Researcher: The target is aminodeoxychorismate/anthranilate synthase component II from Parvularculaceae.
Target sequence: MILVVDLYDSFVETLARYVREAGAETQVVRHDTLDLKVVEDIAPRAIILSPGPGRPSDIPICTQIIQHFPQLPILGVCLGHQALADAYGGATILSPDPMHGRPSLVRHEGDPLFSKVPNPFQAGRYHSLLGRLPDEGPLKAIAWSSDGLVMALRHRDRPHMGVQFHPESLLTPDGHQIIANFLQDGLG
Starting minibinder, the first parent: MSRFQRIYAEAFAILFKEYEPEKSVDINDLVALDAFVFENFLDIYEKHPEFRSKLEEKVEELENQ

This is the structural model for those sequences.
């Protein structure tokens, strides 16, 4: 069972569909019906934090989940990626290059999250905010926009990953492969 | 691009037009279609709570063609 925490994402059913296509069962649950007890009772094998409006501080359950489940695989998407940055000593800041529905090239250095994904690859971006990593800490950048903005991150020791772009967007043709890779890396 | 992803976005645009016919999008323009869904879903869900369930029905209908 893979829990998809719906932060009110227009394409949350695409994320859930990609999980099912990778061979896993999934449950989509809106964040306003969750607390840590409910998540524990569901006993998921992994969690996906969907995109959504606003910033991580508006939806504190996101950082609470990240902090409470250090050994559980977690993928944060857009807002969820920013929550990962916040949870591990980074910040959510105004992006120096905000994007509102444009394809962007993203490069990577072969992190397992991008196995069988072209380098660079096209990704849809919808964000005015950016997850900023601290100079030192447990997170590392694993993908970048052409002008060097961090587009993906990973915890060095825990199975926690984030992507600033939208795998579920029509503008991200390899989004399904990225979700499959998360499940293979996190569950394997 | 997955077939489901395209069907979902097309279903959204088709159903949305029944509610707000003054706003439309060329479903053959993928950049515009993707942006249309992202820009309009919160408003339409707030104004018309039944939209989400009707969208699920429309997606299923199109998938079964």
């Amino acid at each position: 069972m893979i829990l998809v925490v719906d932060l009110y994402d227009s394409f949350v059913e695409t994320l859930a569909r990609y999980v099912r296509e990778a061979g896993a069962e999934t449950q989509v649950v809106r964040h306003d019906t969750l607390d840590l007890k409910v998540v524990e009772d569901i006993a998921p094998r992994a969690i996906i934090l969907s995109p959504g409006p606003g910033r991580p501080s508006d939806i504190p359950i996101c950082t609470q989940i990240i902090q409470h489940f250090p050994q559980l695989p977690i993928l944060g998407v857009c807002l969820g990626h920013q929550a990962l940055a916040d949870a591990y000593g980074g910040a959510t800041i105004l992006s120096p290059d905000p994007m509102h529905g444009r394809p962007s090239l993203v490069r990577h250095e072969g992190d397992p999250l991008f196995s069988k994904v072209p380098n660079p690859f096209q990704a849809g971006r919808y964000h005015s905010l950016l997850g900023r990593l601290p100079d030192e800490g447990p997170l590392k950048a694993i993908a970048w926009s052409s002008d060097g903005l961090v587009m993906a991150l990973r915890h060095r020791d825990r199975p926690h990953m984030g992507v600033q772009f939208h795998p579920e967007s029509l503008l991200t043709p390899d989004g399904h492969q990225i979700i499959a890779n998360f499940l293979q890396d996190g569950l394997g | 691009m997955s077939r489901f992803q395209r069907i979902y976005a097309e279903a959204f645009a088709i159903l949305f037009k029944e509610y707000e016919p003054e706003k439309s999008v060329d479903i053959n323009d993928l950049v515009a279609l993707d942006a249309f869904v992202f820009e309009n879903f919160l408003d339409i869900y707030e104004k018309h709570p039944e939209f989400r369930s009707k969208l699920e029905e429309k997606v299923e209908e199109l998938e079964n063609q």
Structures and outcomes here are computed, not measured: each verdict on binding reflects how a structure prediction model scores the variant's interface. The first variant carries two replacements, F4Q on helix 1 and F41Y on helix 2. How does it compare with the parent?

Modeller: The predicted effect is strongly negative, and the parent stays. In the parent, F4 lies against the target's E13, T14 and R17, while F41 covers its Y8, D9 and S10. With both replaced, the model settles on no reliable placement, so there are no new contacts to read. Losing the greasy aromatic ring at 4 may matter, but the pair can't be separated.

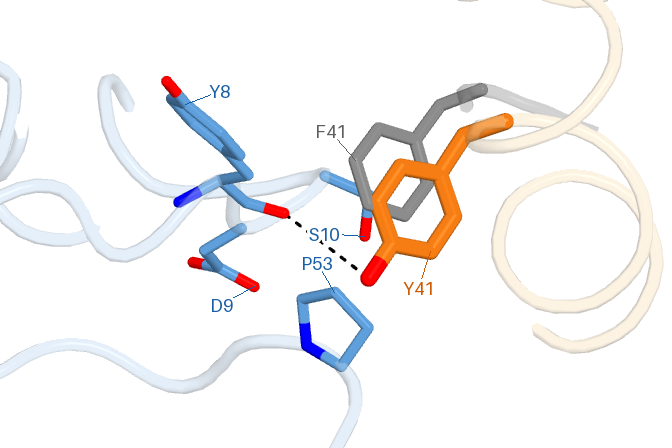
F41Y on the binder, with the old side chain in gray, the new one in orange and the target's Y8, D9, S10 and P53 in blue. These views use one predicted model apiece and draw its polar contacts as dashes; the discussion ignores those that don't recur across predictions.

Researcher: Next, R3E on helix 1 and Y45E on helix 2. Neither original side chain has a steady target contact. What changes?

Modeller: This variant outperforms the parent in silico, so R3E and Y45E are both carried forward. E45 now forms a salt bridge with the target's R30, whereas E3 still touches nothing steadily. The new pairing of opposite charges is the likelier reason, though R3E was never tested apart from it.

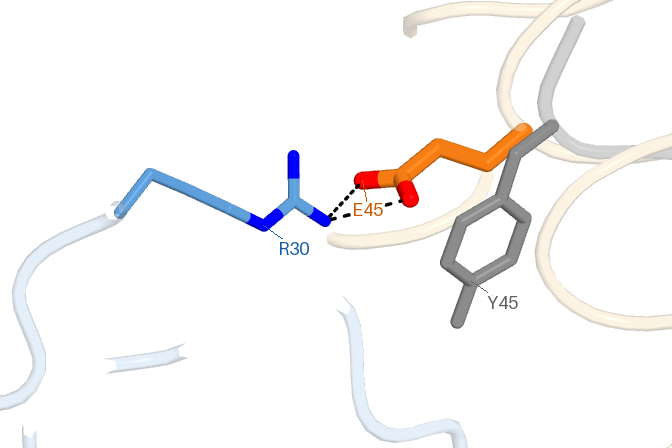
Y45E on the binder, beside the target's R30.

Researcher: On this new parent, S2L in the leading loop and Q5L on helix 1 swap two polar side chains for greasy ones. Does that pay?

Modeller: Predicted affinity is lower, and the parent stays. S2 and Q5 both hydrogen-bond to the target's Y18, and Q5's side chain also bonds to the backbone of E168 and S169. L5 still lies against T14, Y18 and L170, but L2 has only a faint touch on L170. Leucine side chains can't hydrogen-bond, which probably explains the drop.

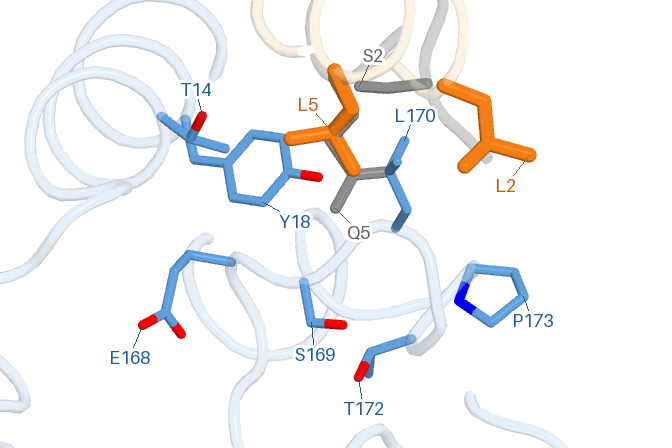
S2L and Q5L on the binder, near the target's T14, Y18, E168, S169, L170, T172 and P173.

Researcher: Now L33M on helix 2 with R52A on helix 3. Which contacts survive?

Modeller: The variant is far inferior by the score and is dropped. M33 keeps the contact with the target's L170. A52 keeps nothing: R52 had salt bridges with D6 and E13, despite sitting close to the like-charged R30. Loss of those charge pairs is the plausible cause, with the reservation that L33M came along.

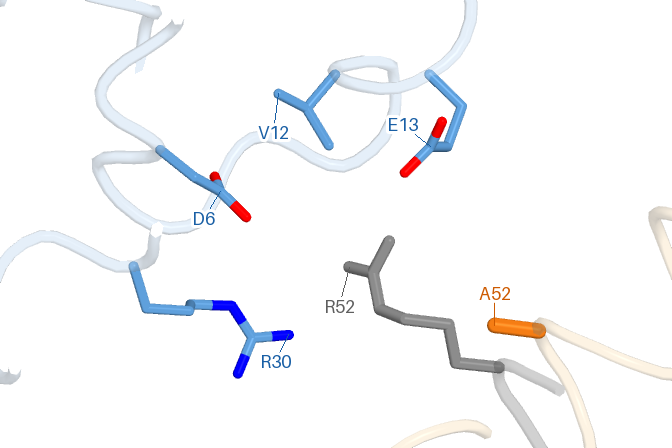
R52A on the binder, near the target's D6, V12, E13 and R30.

Researcher: What about L42F on helix 2 together with E63K on helix 3?

Modeller: It underperforms the parent by a wide margin in silico, so neither replacement is kept. F42 actually touches more of the target, adding D9 and S10 to the parent's contact with Y8. At 63, however, a salt bridge with the target's R17 becomes two positive charges side by side. That repulsion may outweigh the extra packing.

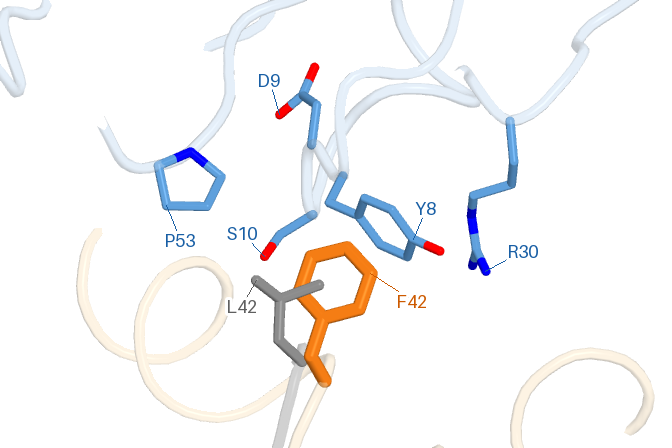
L42F on the binder, near the target's Y8, D9, S10, R30 and P53.

Researcher: D34N on helix 2 is a subtle change of a busy residue, and it comes with E63I on helix 3. Is the parent matched?

Modeller: No, predicted affinity is much lower, and the parent remains. D34 hydrogen-bonds to the target's Y126 and S169 and to the backbone of L170, and also packs against F11, Y126, S169, L170 and L171. N34 keeps the bonds to S169 and L170 but loses Y126 and F11. I63 gives up the salt bridge with R17. Both replacements remove a negative charge, and either loss could contribute.

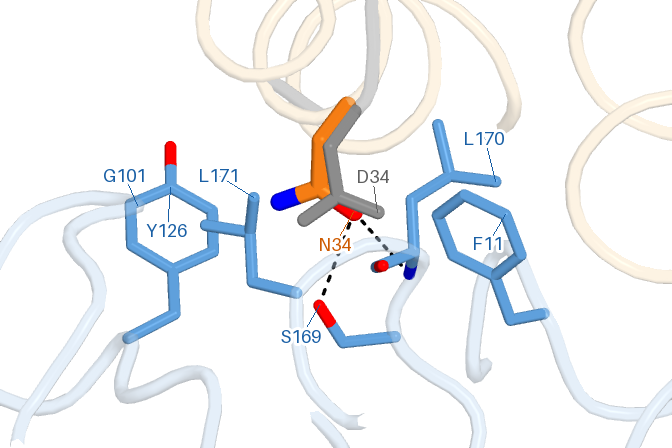
D34N on the binder, near the target's F11, G101, Y126, S169, L170 and L171.

Researcher: Two tryptophans next: M1W in the loop and L42W on helix 2. Does more aromatic surface help?

Modeller: The predicted effect is negative, and the parent holds. W1 keeps the target's L170 and adds P173, while W42 stays against Y8 as leucine did. These contacts don't explain the decline. The bulk of the new side chains may carry a cost that the contacts don't show.

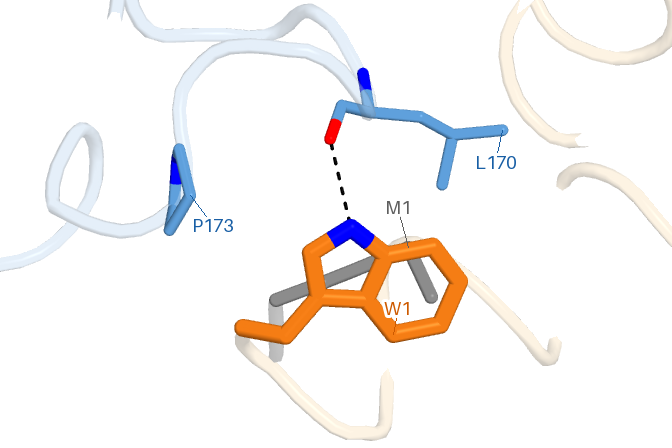
M1W on the binder, near the target's L170 and P173.

Researcher: Consider V31L on helix 2 with R52K on helix 3. The charge at 52 is kept this time.

Modeller: It is still inferior by the score, though not drastically, and the parent stays. L31 packs more firmly on the target's L171 than V31 did. K52 loses the salt bridges with D6 and E13 yet remains close to R30, so its positive charge is left with a like-charged neighbor and no partner. That is a reasonable suspect.

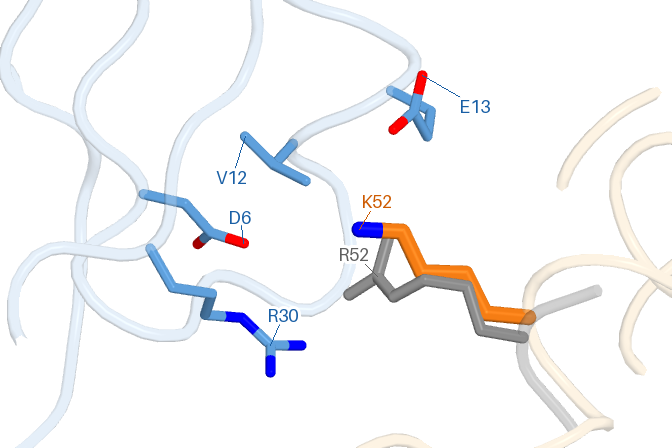
R52K on the binder, near the target's D6, V12, E13 and R30.

Researcher: The next variant returns to 4 and 41, with F4D and F41Q. What do polar side chains do there?

Modeller: They come with a large predicted loss, so the parent is unchanged. F4 rests on the target's T14 and R17. D4 keeps R17 but drops T14 and sits close to E21, a like charge. Q41 still touches S10, as F41 did. A poorly placed negative charge at 4 is a likely contributor.

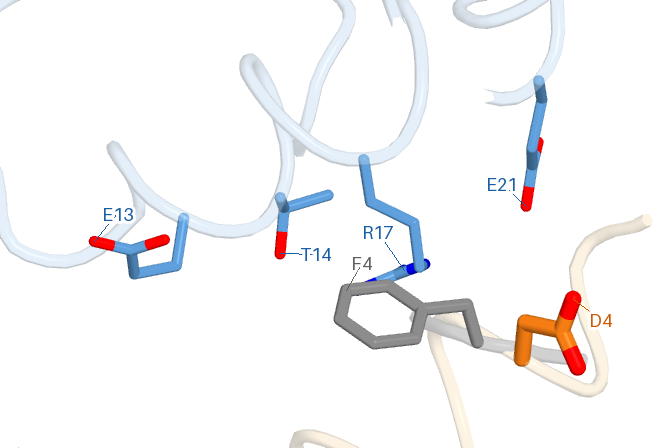
F4D on the binder, near the target's E13, T14, R17 and E21.

Researcher: V37I and F38Y are gentler replacements on helix 2. Do they register?

Modeller: Hardly: the variant scores level with the parent, which is retained. I37 still packs on the target's F11 but loses its backbone hydrogen bond to S10. Y38 keeps F11, Y126 and H166, loses S169, and gains hydrogen bonds to H166 and E168. The gains and losses may simply offset each other.

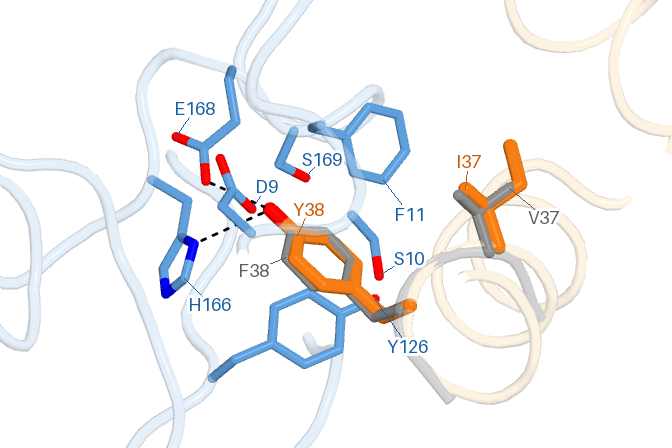
V37I and F38Y on the binder, near the target's D9, S10, F11, Y126, H166, E168 and S169.

Researcher: F38W on helix 2 now joins R52K, seen earlier with V31L. Is the outcome the same as before?

Modeller: No, this time the predicted effect is neutral, and the parent stays in place. W38 holds the target's Y126 and H166 and picks up S10, but leaves F11 and S169. K52 again lacks the salt bridges with D6 and E13. The contacts don't explain why that loss goes unpunished here.

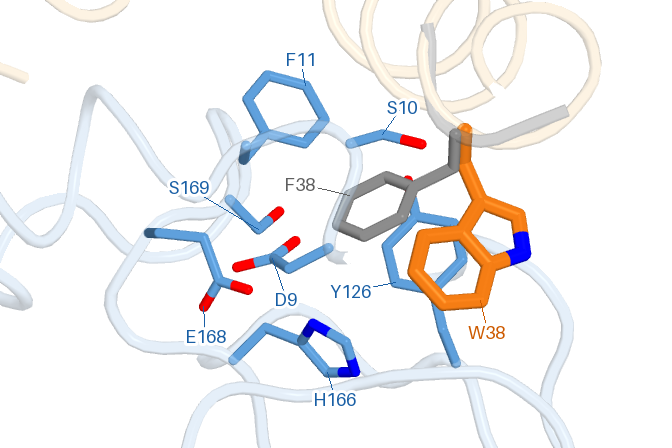
F38W on the binder, near the target's D9, S10, F11, Y126, H166, E168 and S169.

Researcher: Then M1L in the loop and R52Y on helix 3. Can a tyrosine stand in for the arginine?

Modeller: Apparently not, as the variant is far inferior by the score and the parent stays. L1 keeps the contact with the target's L170. Y52 makes one hydrogen bond to E13 where R52 had salt bridges with both D6 and E13. An uncharged side chain is probably a weak substitute beside two acids, although M1L may play a part.

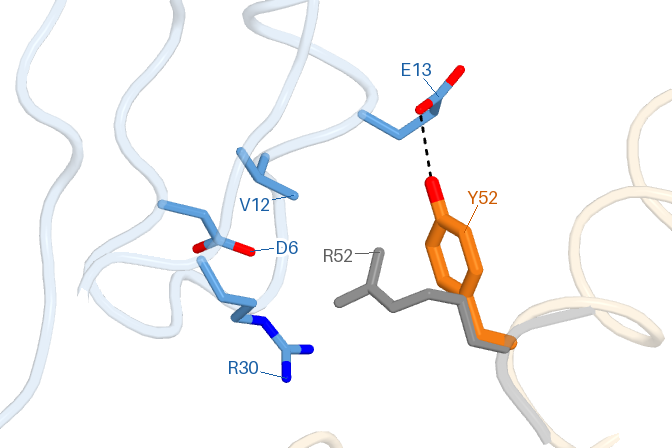
R52Y on the binder, near the target's D6, V12, E13 and R30.

Researcher: Q5K on helix 1 and E56L on helix 3 alter charge at two places. Where does that lead?

Modeller: Predicted affinity is higher, and Q5K and E56L join the parent. K5 keeps the hydrogen bond to the target's Y18, and its side chain bonds to the backbone of P167, S169 and T172. E56 sat near the like-charged E13; L56 packs against E13 instead. Wider polar contact at 5 and relief of repulsion at 56 both fit, but their shares are unknown.

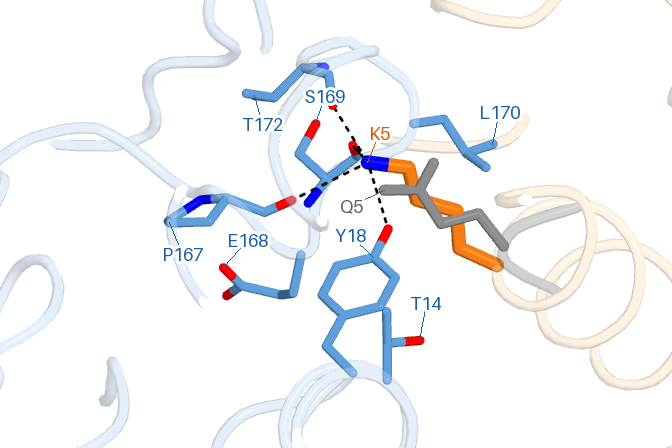
Q5K on the binder, near the target's T14, Y18, P167, E168, S169, L170 and T172.

Researcher: On the updated parent, D34E lengthens the acid on helix 2, and E39K reverses a charge on the same helix. Is the extra length tolerated?

Modeller: The pair is strongly unfavorable in silico, and the parent stays. E34 keeps the hydrogen bonds to the target's Y126 and S169 and to the backbone of L170, but loses packing on L171. K39 loses E39's hydrogen bond to H100. With most contacts at 34 intact, the size of the drop is only partly explained.

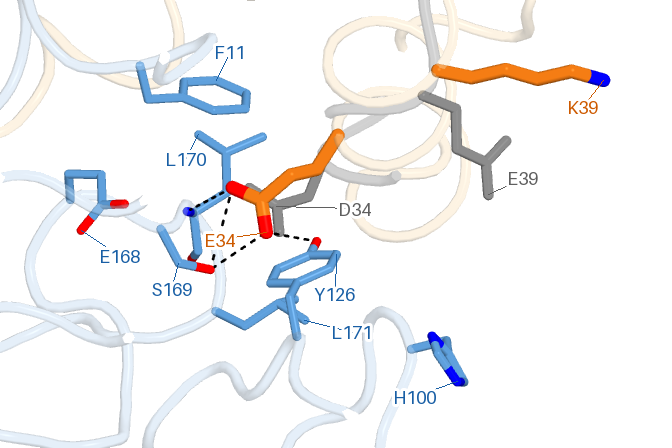
D34E and E39K on the binder, near the target's F11, H100, Y126, E168, S169, L170 and L171.

Researcher: Position 34 again, now D34P, with E63R on helix 3. What is left of the interface?

Modeller: Nothing that can be read with confidence: the variant underperforms the parent heavily, and the parent stays. D34's bonds to the target's Y126, S169 and L170 and E63's salt bridge with R17 have no dependable replacement. Proline fits poorly inside a helix, which may be enough to disturb the fold, while R63 would bring a like charge towards R17.

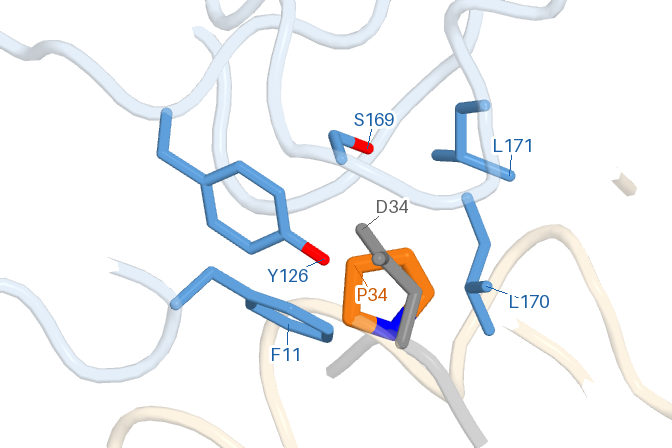
D34P, with the variant laid onto the parent's pose, near the target's F11, Y126, S169, L170 and L171.

Researcher: F4Y on helix 1 keeps the ring, and A35K on helix 2 adds a long charged side chain. Any shift?

Modeller: None worth the name; the variant performs on par with the parent, which is kept. Y4 still packs on the target's T14 and R17, though not on E13. K35 keeps the hydrogen bond to Y126, since the binder's backbone makes it. Preserving the aromatic ring at 4 probably helps.

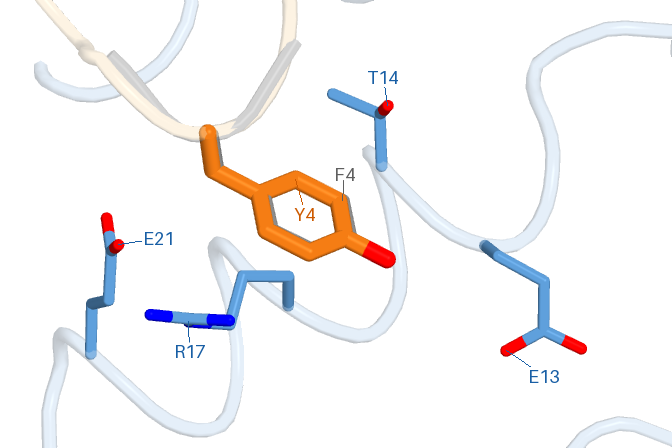
F4Y on the binder, near the target's E13, T14, R17 and E21.

Researcher: And F38R with L42N, both on helix 2? That trades two greasy side chains for polar ones.

Modeller: By the score it equals the parent without surpassing it, so the parent stands. R38 forms salt bridges with the target's D9 and E168, hydrogen-bonds to H166 and still packs on F11 and Y126. N42's side chain bonds to the backbone of Y8. Meanwhile D34 loses packing on S169 and L171, and A35 its backbone bond to Y126. New polar contacts may be paying for those losses.

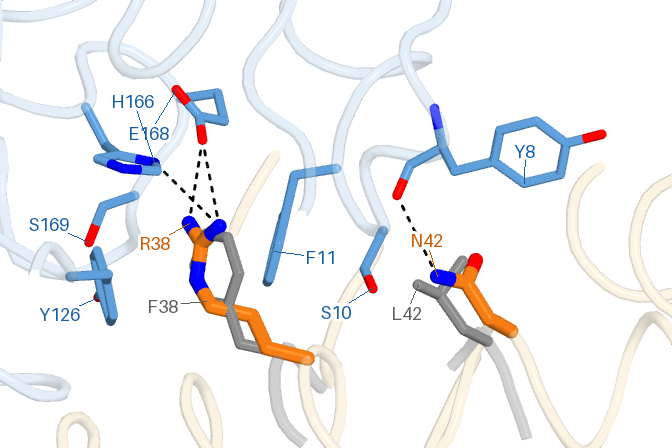
F38R and L42N on the binder, near the target's Y8, S10, F11, Y126, H166, E168 and S169.

Researcher: Which design stands as the overall best?

Modeller: The parent carrying R3E, Q5K, Y45E and E56L, which is far superior to the starting design by the score.
Final design: MSEFKRIYAEAFAILFKEYEPEKSVDINDLVALDAFVFENFLDIEEKHPEFRSKLLEKVEELENQ

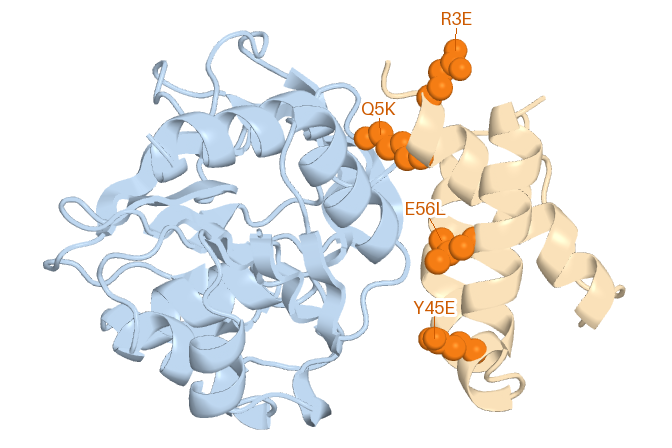
The whole final complex, with the target in pale blue, the binder in pale orange and the side chains that differ from the start as orange spheres.

Researcher: What does this target want from a binder?

Modeller: The predictions favor matching its charges. Acids at 45 and 63 face the target's R30 and R17, and every replacement tried at 63 accompanies a large loss. Arginine at 52 suits D6 and E13; alanine and tyrosine come with large losses, while lysine gives mixed results. Near E13, leucine at 56 looks preferable to another acid.

Position 34 appears to need aspartate, since asparagine, glutamate and proline all come with large losses, though always beside a second replacement. At 5, a side chain that can hydrogen-bond to Y18 and the nearby loop backbone is favored, lysine above all; leucine is not.

An aromatic ring suits 4, where tyrosine holds level but glutamine and aspartate appear in poor variants. Phenylalanine at 41 is the safe choice, though its replacements were tried only alongside those two. Position 38 is forgiving: tyrosine, tryptophan and arginine all hold level. At 42, leucine or asparagine seems safer than a bulky ring.

The things to avoid are like charges facing each other, greasy side chains where hydrogen bonds are made, and proline within the helix. Because replacements came in pairs, most of these lessons remain inferences, and whether any of these designs binds is unknown.